# A minibinder on the helical face of 4-oxalocrotonate tautomerase

The binder covered a helical surface of 4-oxalocrotonate tautomerase from Actinomycetes, where leucine, methionine and alanine side chains lay among aspartates and glutamates. All structures and changes in binding described here were computed, and none was checked by measurement.

Target sequence: MPMWQIFAPEGAYDAADKRAFSNAITDVYADLAGLPRFYVVVVFEERPPGTIWVGGEPADNFVRVVIDHIARQLDTPELRDLTMEMMEATLEPFAKDRGFDWEIHIDETPLDLWRTQGLVPPPPESDEEKRWARDNAASPWQGEDADQLA

Starting binder, 73 residues: GKVLKDILQEMANGELSVSDLENILAQAQRNLRERPDADEYVVISKAGDVFEMSKKNLELLIRVLEARLARMR

This is the structural model for those sequences.
């Protein structure tokens, strides 16, 4: 489950920008990794002047993107480089091209430290994950209670 | 058909040379310049594989390839 926190100056993104940016992010994960769209969470954290500081100085033209990837870990340097290139390309129309300074990084969280709607999410690329993607919704599946049903 | 995901997978697998990437980038840029409002775009690898994609995905591909090639030069 990708969680994107986008810290940005107040007024950086209007409603149309937030829609376009959030969908650009969601489309990357849904189209390229096959994730259910509802797995992708984007939060815009708009900050008043003087509340973002870089190098000990106020930075009122700075966008900081924090991404947490749950369950789908990047196993090779080549995949990590490509993923960062893809995330930067997704970000560029909304940061670099708008003249903002910016910084982005990805944290990773294990699958078993994640719940959605009270459910244990299915393994990546499983038939159950594909069903959740088709439905765009979480629903009970047999493996979450396997030790109780076995 | 093949799509953007397949090009990205080939890149992650190290299967595309600098020359391959330059060829794909040149096609993508030319296609966008010549047909900026097309519903779908096509790029063809040196191996003859045909990749179809939306404008949004073509623009994403261009940015990814420019970043990759800049680091390889």
């Amino acid at each position: 489950m990708p969680m994107w926190q986008i810290f940005a100056p107040e007024g950086a993104y209007d409603a149309a920008d937030k829609r376009a940016f959030s969908n650009a992010i969601t489309d990357v994960y849904a189209d390229l990794a096959g994730l259910p769209r509802f797995y992708v969470v984007v939060v815009f954290e708009e900050r008043p002047p003087g509340t973002i500081w870089v190098g000990g100085e106020p930075a009122d033209n700075f966008v900081r993107v924090v991404i947490d990837h749950i369950a789908r870990q990047l196993d090779t340097p080549e995949l990590r480089d490509l993923t960062m290139e893809m995330m930067e390309a997704t970000l560029e129309p909304f940061a670099k091209d708008r003249g903002f300074d910016w910084e982005i990084h990805i944290d990773e969280t294990p699958l078993d430290l994640w719940r959605t709607q009270g459910l244990v999410p299915p393994p990546p690329e499983s038939d159950e994950e594909k069903r959740w993607a088709r439905d765009n919704a979480a629903s009970p599946w047999q493996g979450e209670d396997a030790d109780q049903l076995a | 058909g093949k799509v953007l995901k397949d090009i990205l997978q080939e890149m992650a697998n190290g299967e595309l040379s600098v020359s391959d990437l330059e060829n794909i980038l040149a096609q993508a840029q030319r296609n966008l310049r010549e047909r900026p409002d097309a519903d779908e775009y096509v790029v063809i690898s040196k191996a003859g594989d045909v990749f179809e994609m939306s404008k949004k995905n073509l623009e994403l591909l261009i940015r990814v390839l420019e970043a990759r090639l800049a680091r390889m030069r």

From the binder's first helix, Leu4, Lys5, Leu8 and Met11 met a patch formed by target Leu32, Leu82 and Met86. Its third helix ran from target Asp27 to the stretch between Glu85 and Asp97. Each mutant was made from, and compared with, the incumbent, meaning the best design up to that point.

## The two contact helices

The binder was altered by valine in place of Ala12, on the first helix, and its predicted grip tightened. Alanine had only grazed target Glu78, Leu79 and Leu82, whereas valine settled against both leucines. Its two extra methyl groups probably filled space beside these nonpolar side chains. Val12 was carried forward.

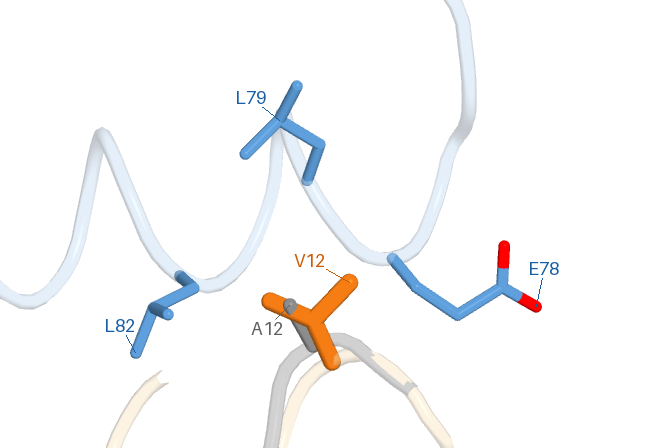
Valine (orange) in place of Ala12 (gray), with target Glu78, Leu79 and Leu82 in blue. Throughout, dashed lines are the polar contacts of just the one model drawn; the description keeps to bonds found in a majority of the models.

Introduced into the third helix, tryptophan in place of Arg63 was a severe setback for predicted binding. Arginine had lain across target Ala89, Glu92 and Pro93 and formed salt bridges with Glu92 and Asp97. The mutant could not be placed reliably on the target, so its contacts were unknown. A rigid, neutral ring was presumably a poor substitute for a flexible chain with a charged tip.

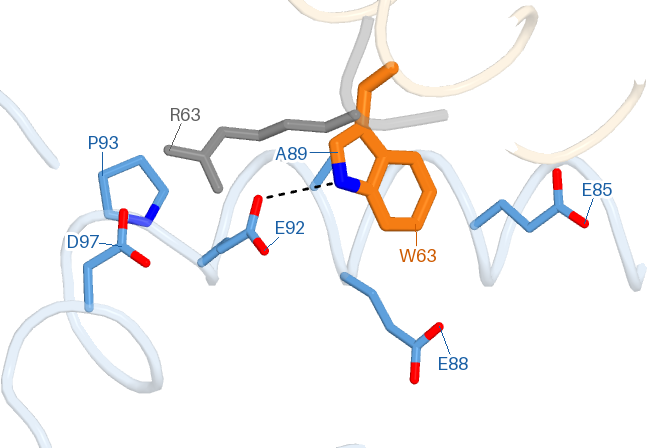
Tryptophan in place of Arg63, with target Glu85, Glu88, Ala89, Glu92, Pro93 and Asp97.

Once glycine stood in place of Arg63, the design became a weaker binder in the model. Glycine scarcely reached target Ala89, and both salt bridges vanished. Elsewhere, binder Ala67 gained contact with target Glu85, but binder Glu66 came near the like charge of target Glu92, and Lys5 and Leu8 slipped off target Leu32 and Met86, respectively. Since removing the side chain also hurt, bulk alone seemed unlikely to explain the tryptophan result.

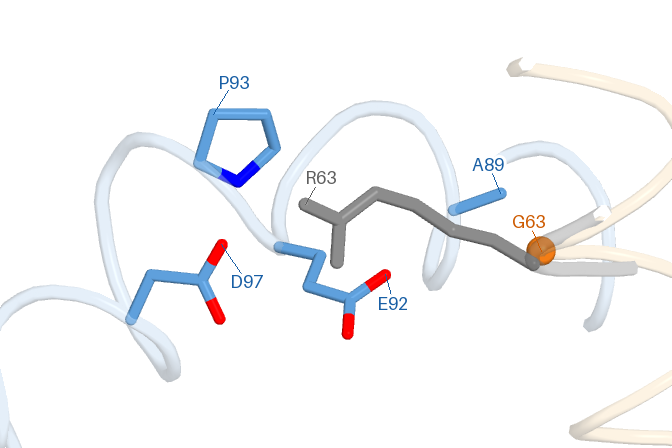
Glycine in place of Arg63, with target Ala89, Glu92, Pro93 and Asp97.

For the mutant with methionine in place of Leu8 and arginine in place of Lys56, computed affinity stayed about level. On the first helix, methionine kept leucine's contacts with target Leu82 and Met86 but lost Leu32. On the third, arginine preserved the salt bridge to target Asp27, rested against Ala24 and Asp27, and hydrogen-bonded to the Asn23 backbone. Gain and loss may have cancelled, or both may have mattered little. Neither mutation was kept.

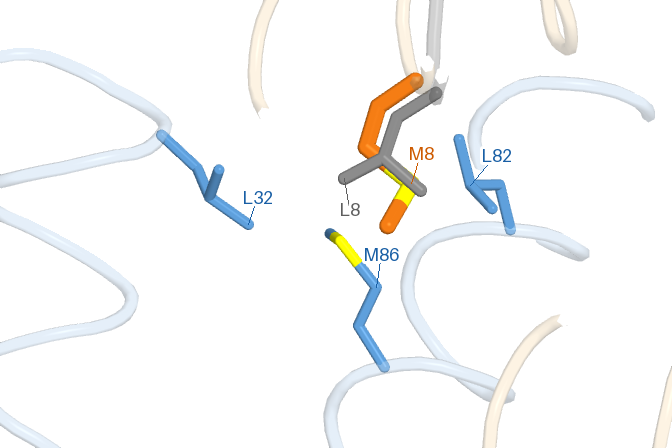
Methionine in place of Leu8, with target Leu32, Leu82 and Met86.

## The binder's amino-terminal region

The mutant with threonine in place of Val3 and lysine in place of Glu10 was expected to bind more tightly than the incumbent. Neither position 3, in a loop, nor position 10, on the first helix, touched the target consistently before or after, so the contacts did not explain the gain. A more positive binder might suit this acidic surface, but the mutations were never separated. Both were carried forward.

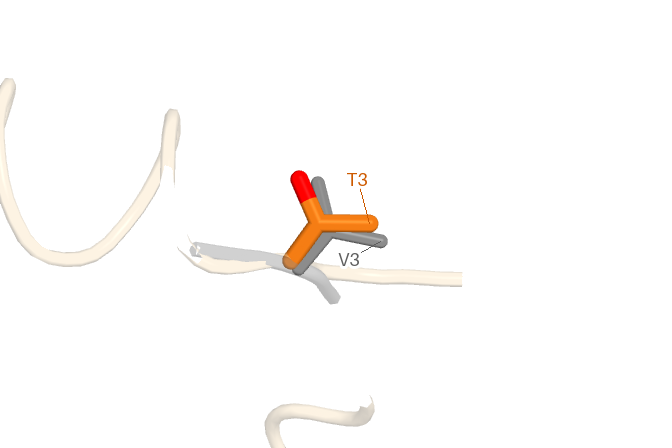
Threonine in place of Val3, with no target residue near enough to be drawn.

## Along the third helix

Putting tyrosine in place of Arg68 loosened the modelled grip greatly. The ring still lay against target Glu85, as arginine had, but could not reproduce the salt bridge, and binder Val12 lost its contact with target Leu82. Covering the glutamate without pairing its charge appeared to be insufficient.

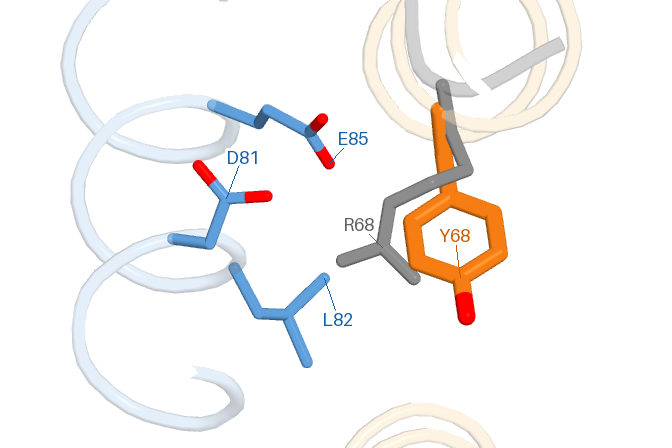
Tyrosine in place of Arg68, with target Asp81, Leu82 and Glu85.

Glutamine in place of Arg71, one turn farther along, was a major setback for computed binding. In the incumbent, arginine bridged to target Asp81 and Glu85, while the shorter, uncharged glutamine only brushed Glu85. This position seemed to need reach and positive charge, beyond simple polarity.

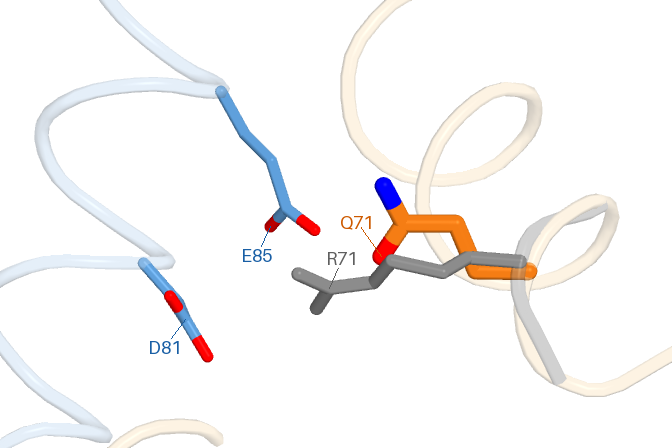
Glutamine in place of Arg71, with target Asp81 and Glu85.

With aspartate in place of Lys56 and isoleucine in place of Val64, the design became a weaker predicted binder. Lysine had paired with target Asp27, but aspartate found no lasting partner. Isoleucine sat on target Glu85 and Met86 just as valine had. The charge reversal was the likelier cause, although a cost from the larger isoleucine could not be excluded.

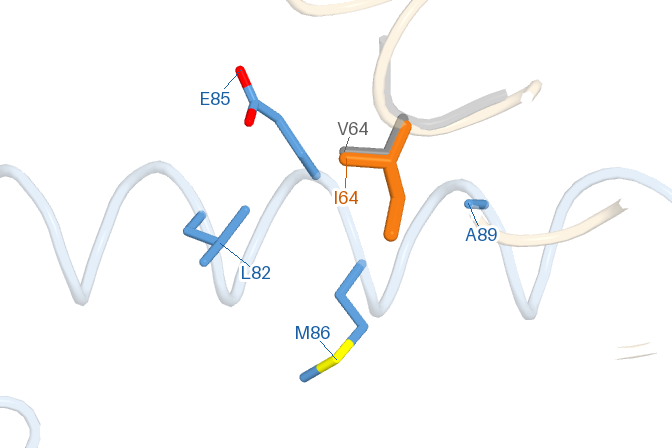
Isoleucine in place of Val64, with target Leu82, Glu85, Met86 and Ala89.

For the mutant combining tryptophan in place of Arg63 with glutamate in place of Val64, predicted affinity fell steeply. No dependable bound arrangement emerged. The tryptophan had done similar damage alone, so the glutamate's share was unclear, though a carboxylate would plausibly be unwelcome where valine had rested on target Glu85 and Met86.

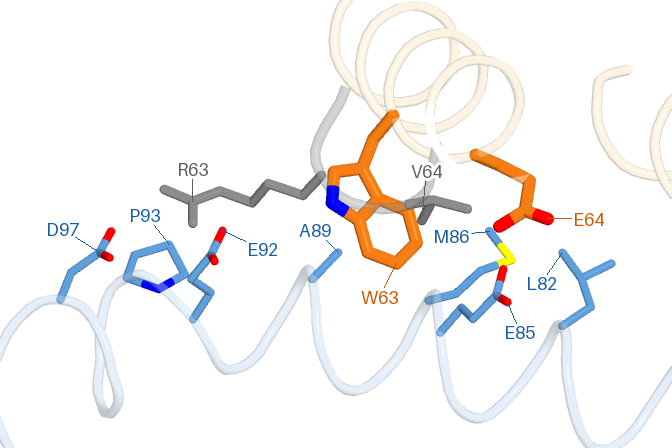
Tryptophan in place of Arg63 and glutamate in place of Val64, with target residues including Glu85, Met86, Glu92 and Asp97.

## Beside target Leu32

The mutant with arginine in place of Lys5, on the first helix, was expected to bind about as well as the incumbent. Arginine lay against target Leu32 as lysine had, and added a hydrogen bond to its backbone. That bond brought no evident benefit, perhaps because it merely replaced one to water. Lys5 stayed.

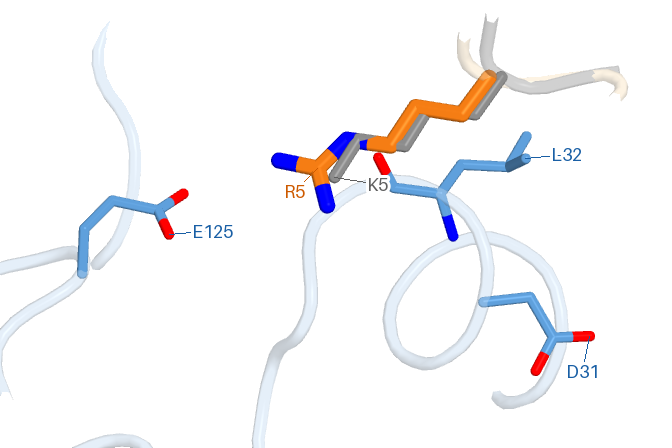
Arginine in place of Lys5, with target Asp31, Leu32 and Glu125.

The binder was next given leucine in place of Lys5, and its computed hold loosened. Although more hydrophobic, leucine made only glancing contact with target Leu32. Lysine and arginine probably reached that residue through their longer chains, and their charge may also have suited the acidic surroundings.

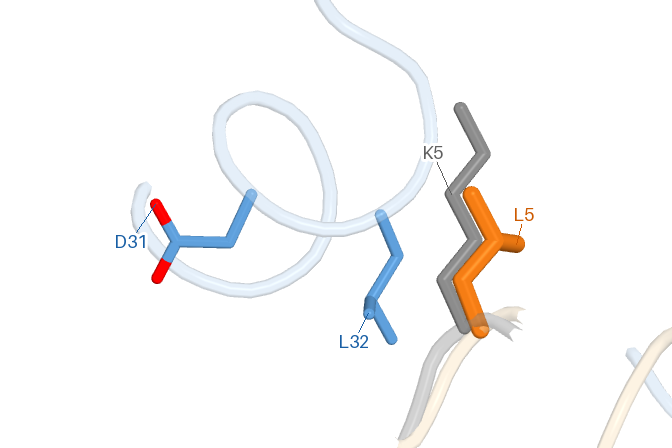
Leucine in place of Lys5, with target Asp31 and Leu32.

## Across the target's helices

Introduced together on the third helix, tyrosine in place of Lys56 and methionine in place of Leu60 set predicted binding back. Tyrosine gave up the salt bridge to target Asp27 and just skimmed Ala24, while methionine retained leucine's contacts with target Met86 and Ala89. Binder Leu4 also left target Leu32, and Arg71 lost its bridge to target Asp81. The missing ion pairs offered a reasonable explanation, though neither mutation was tested alone.

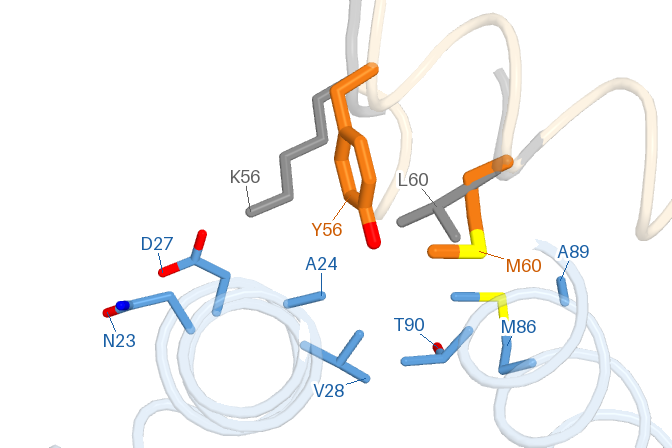
Methionine in place of Leu60 and tyrosine in place of Lys56, with target residues including Ala24, Asp27, Met86 and Ala89.

Once histidine was put in place of Lys56 and alanine in place of Leu60, the design became a much weaker binder in the model. Histidine leaned on target Asn23 and Ala24 instead of pairing with Asp27, and alanine hardly reached target Met86, Ala89 and Thr90. Arg71 again lost target Asp81. New contacts from Val12 to target Glu78 and from Asn57 to target Asp31, the latter including a hydrogen bond, did not compensate. Thinner nonpolar packing may have compounded the loss of charge.

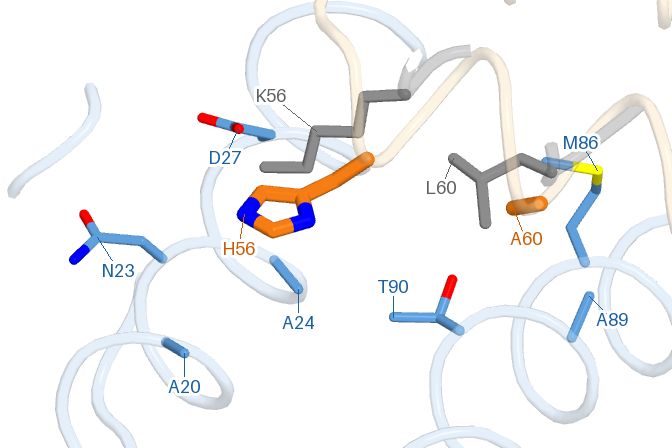
Histidine in place of Lys56 and alanine in place of Leu60, with target residues including Asn23, Ala24, Asp27, Met86 and Ala89.

For the mutant with proline in place of Ser54 and isoleucine in place of Ala67, computed affinity rose. Alanine had made no persistent contact from the third helix, but isoleucine reached target Glu85, Glu88 and Ala89, although Arg71 gave up its bridge to target Asp81. Position 54, in a loop, had no regular target partner either way. The added packing could have accounted for the gain, as could a loop stiffened by proline. Both mutations were carried forward.

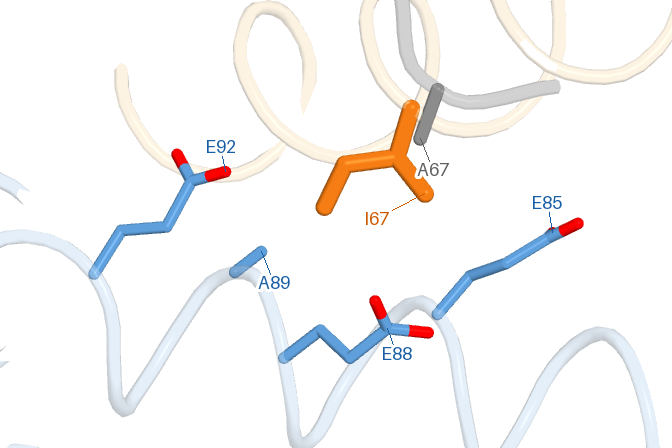
Isoleucine in place of Ala67, with target Glu85, Glu88, Ala89 and Glu92.

The mutant with isoleucine in place of Arg63 and methionine in place of Arg68 was expected to bind far less tightly than the incumbent. Its position on the target was too uncertain to assign contacts. Neither nonpolar side chain could replace the arginines' salt bridges to target Glu85, Glu92 and Asp97, a likely cause that agreed with the single mutations at both sites.

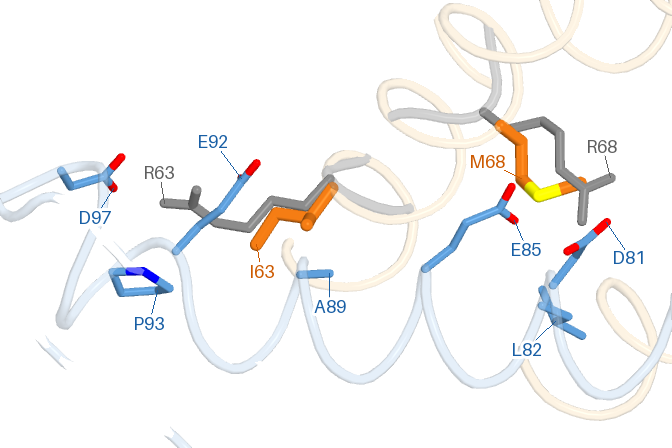
Isoleucine in place of Arg63 and methionine in place of Arg68, laid onto the earlier design's pose, with target residues including Glu85, Glu92 and Asp97.

The binder was altered by phenylalanine in place of Met11 and methionine in place of Lys56, and its predicted grip slackened sharply. On the first helix, phenylalanine kept the contact with target Leu82. Lys56 had by then been bridging target Asp27 and Asp31, whereas methionine merely grazed Asp27. The lost charge fitted the earlier results at position 56, but the aromatic ring might have contributed too.

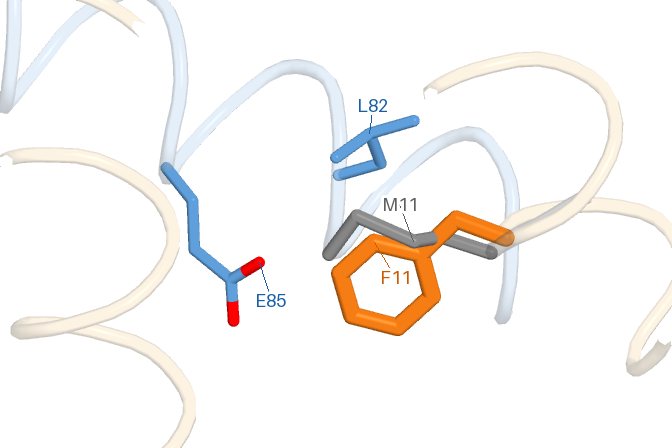
Phenylalanine in place of Met11, with target Leu82 and Glu85.

## The whole interface

The best design carried Thr3, Lys10, Val12, Pro54 and Ile67. It was predicted to bind far better than the starting binder, and its interface was modelled with confidence.

Final sequence: GKTLKDILQKMVNGELSVSDLENILAQAQRNLRERPDADEYVVISKAGDVFEMPKKNLELLIRVLEIRLARMR

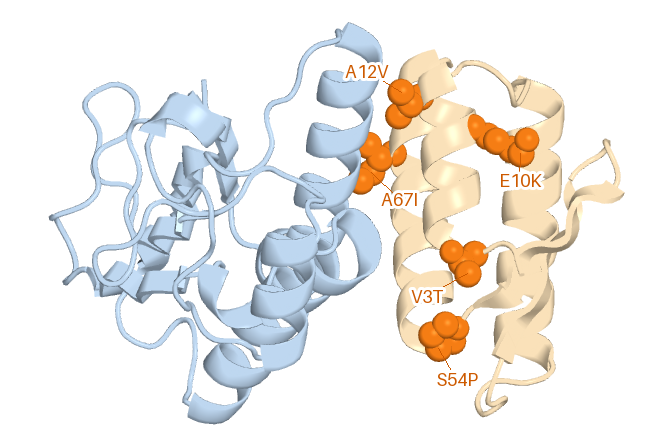
The final complex, with the target pale blue, the binder pale orange and the side chains that differ from the start as orange spheres.

The predictions favored nonpolar packing bordered by long, positive side chains. Binder Leu4, Leu8, Met11, Leu60 and Val64 covered target Leu32, Leu82, Met86 and Ala89, and valine was preferred to alanine at position 12, beside target Leu79 and Leu82. Ile67 extended the packing, though it was favored only in company with Pro54, just as Thr3 and Lys10 were only assessed as a pair.

Around that patch, the models favored arginine at binder position 63 for target Glu92 and Asp97, and at 68 and 71 for target Glu85. Lysine or arginine served at position 5, against target Leu32, and apparently at 56, facing target Asp27, where the evidence came from double mutants. The main thing to avoid was removing or reversing these charges: every mutant that did so had weaker predicted binding, even when the replacement still touched the target.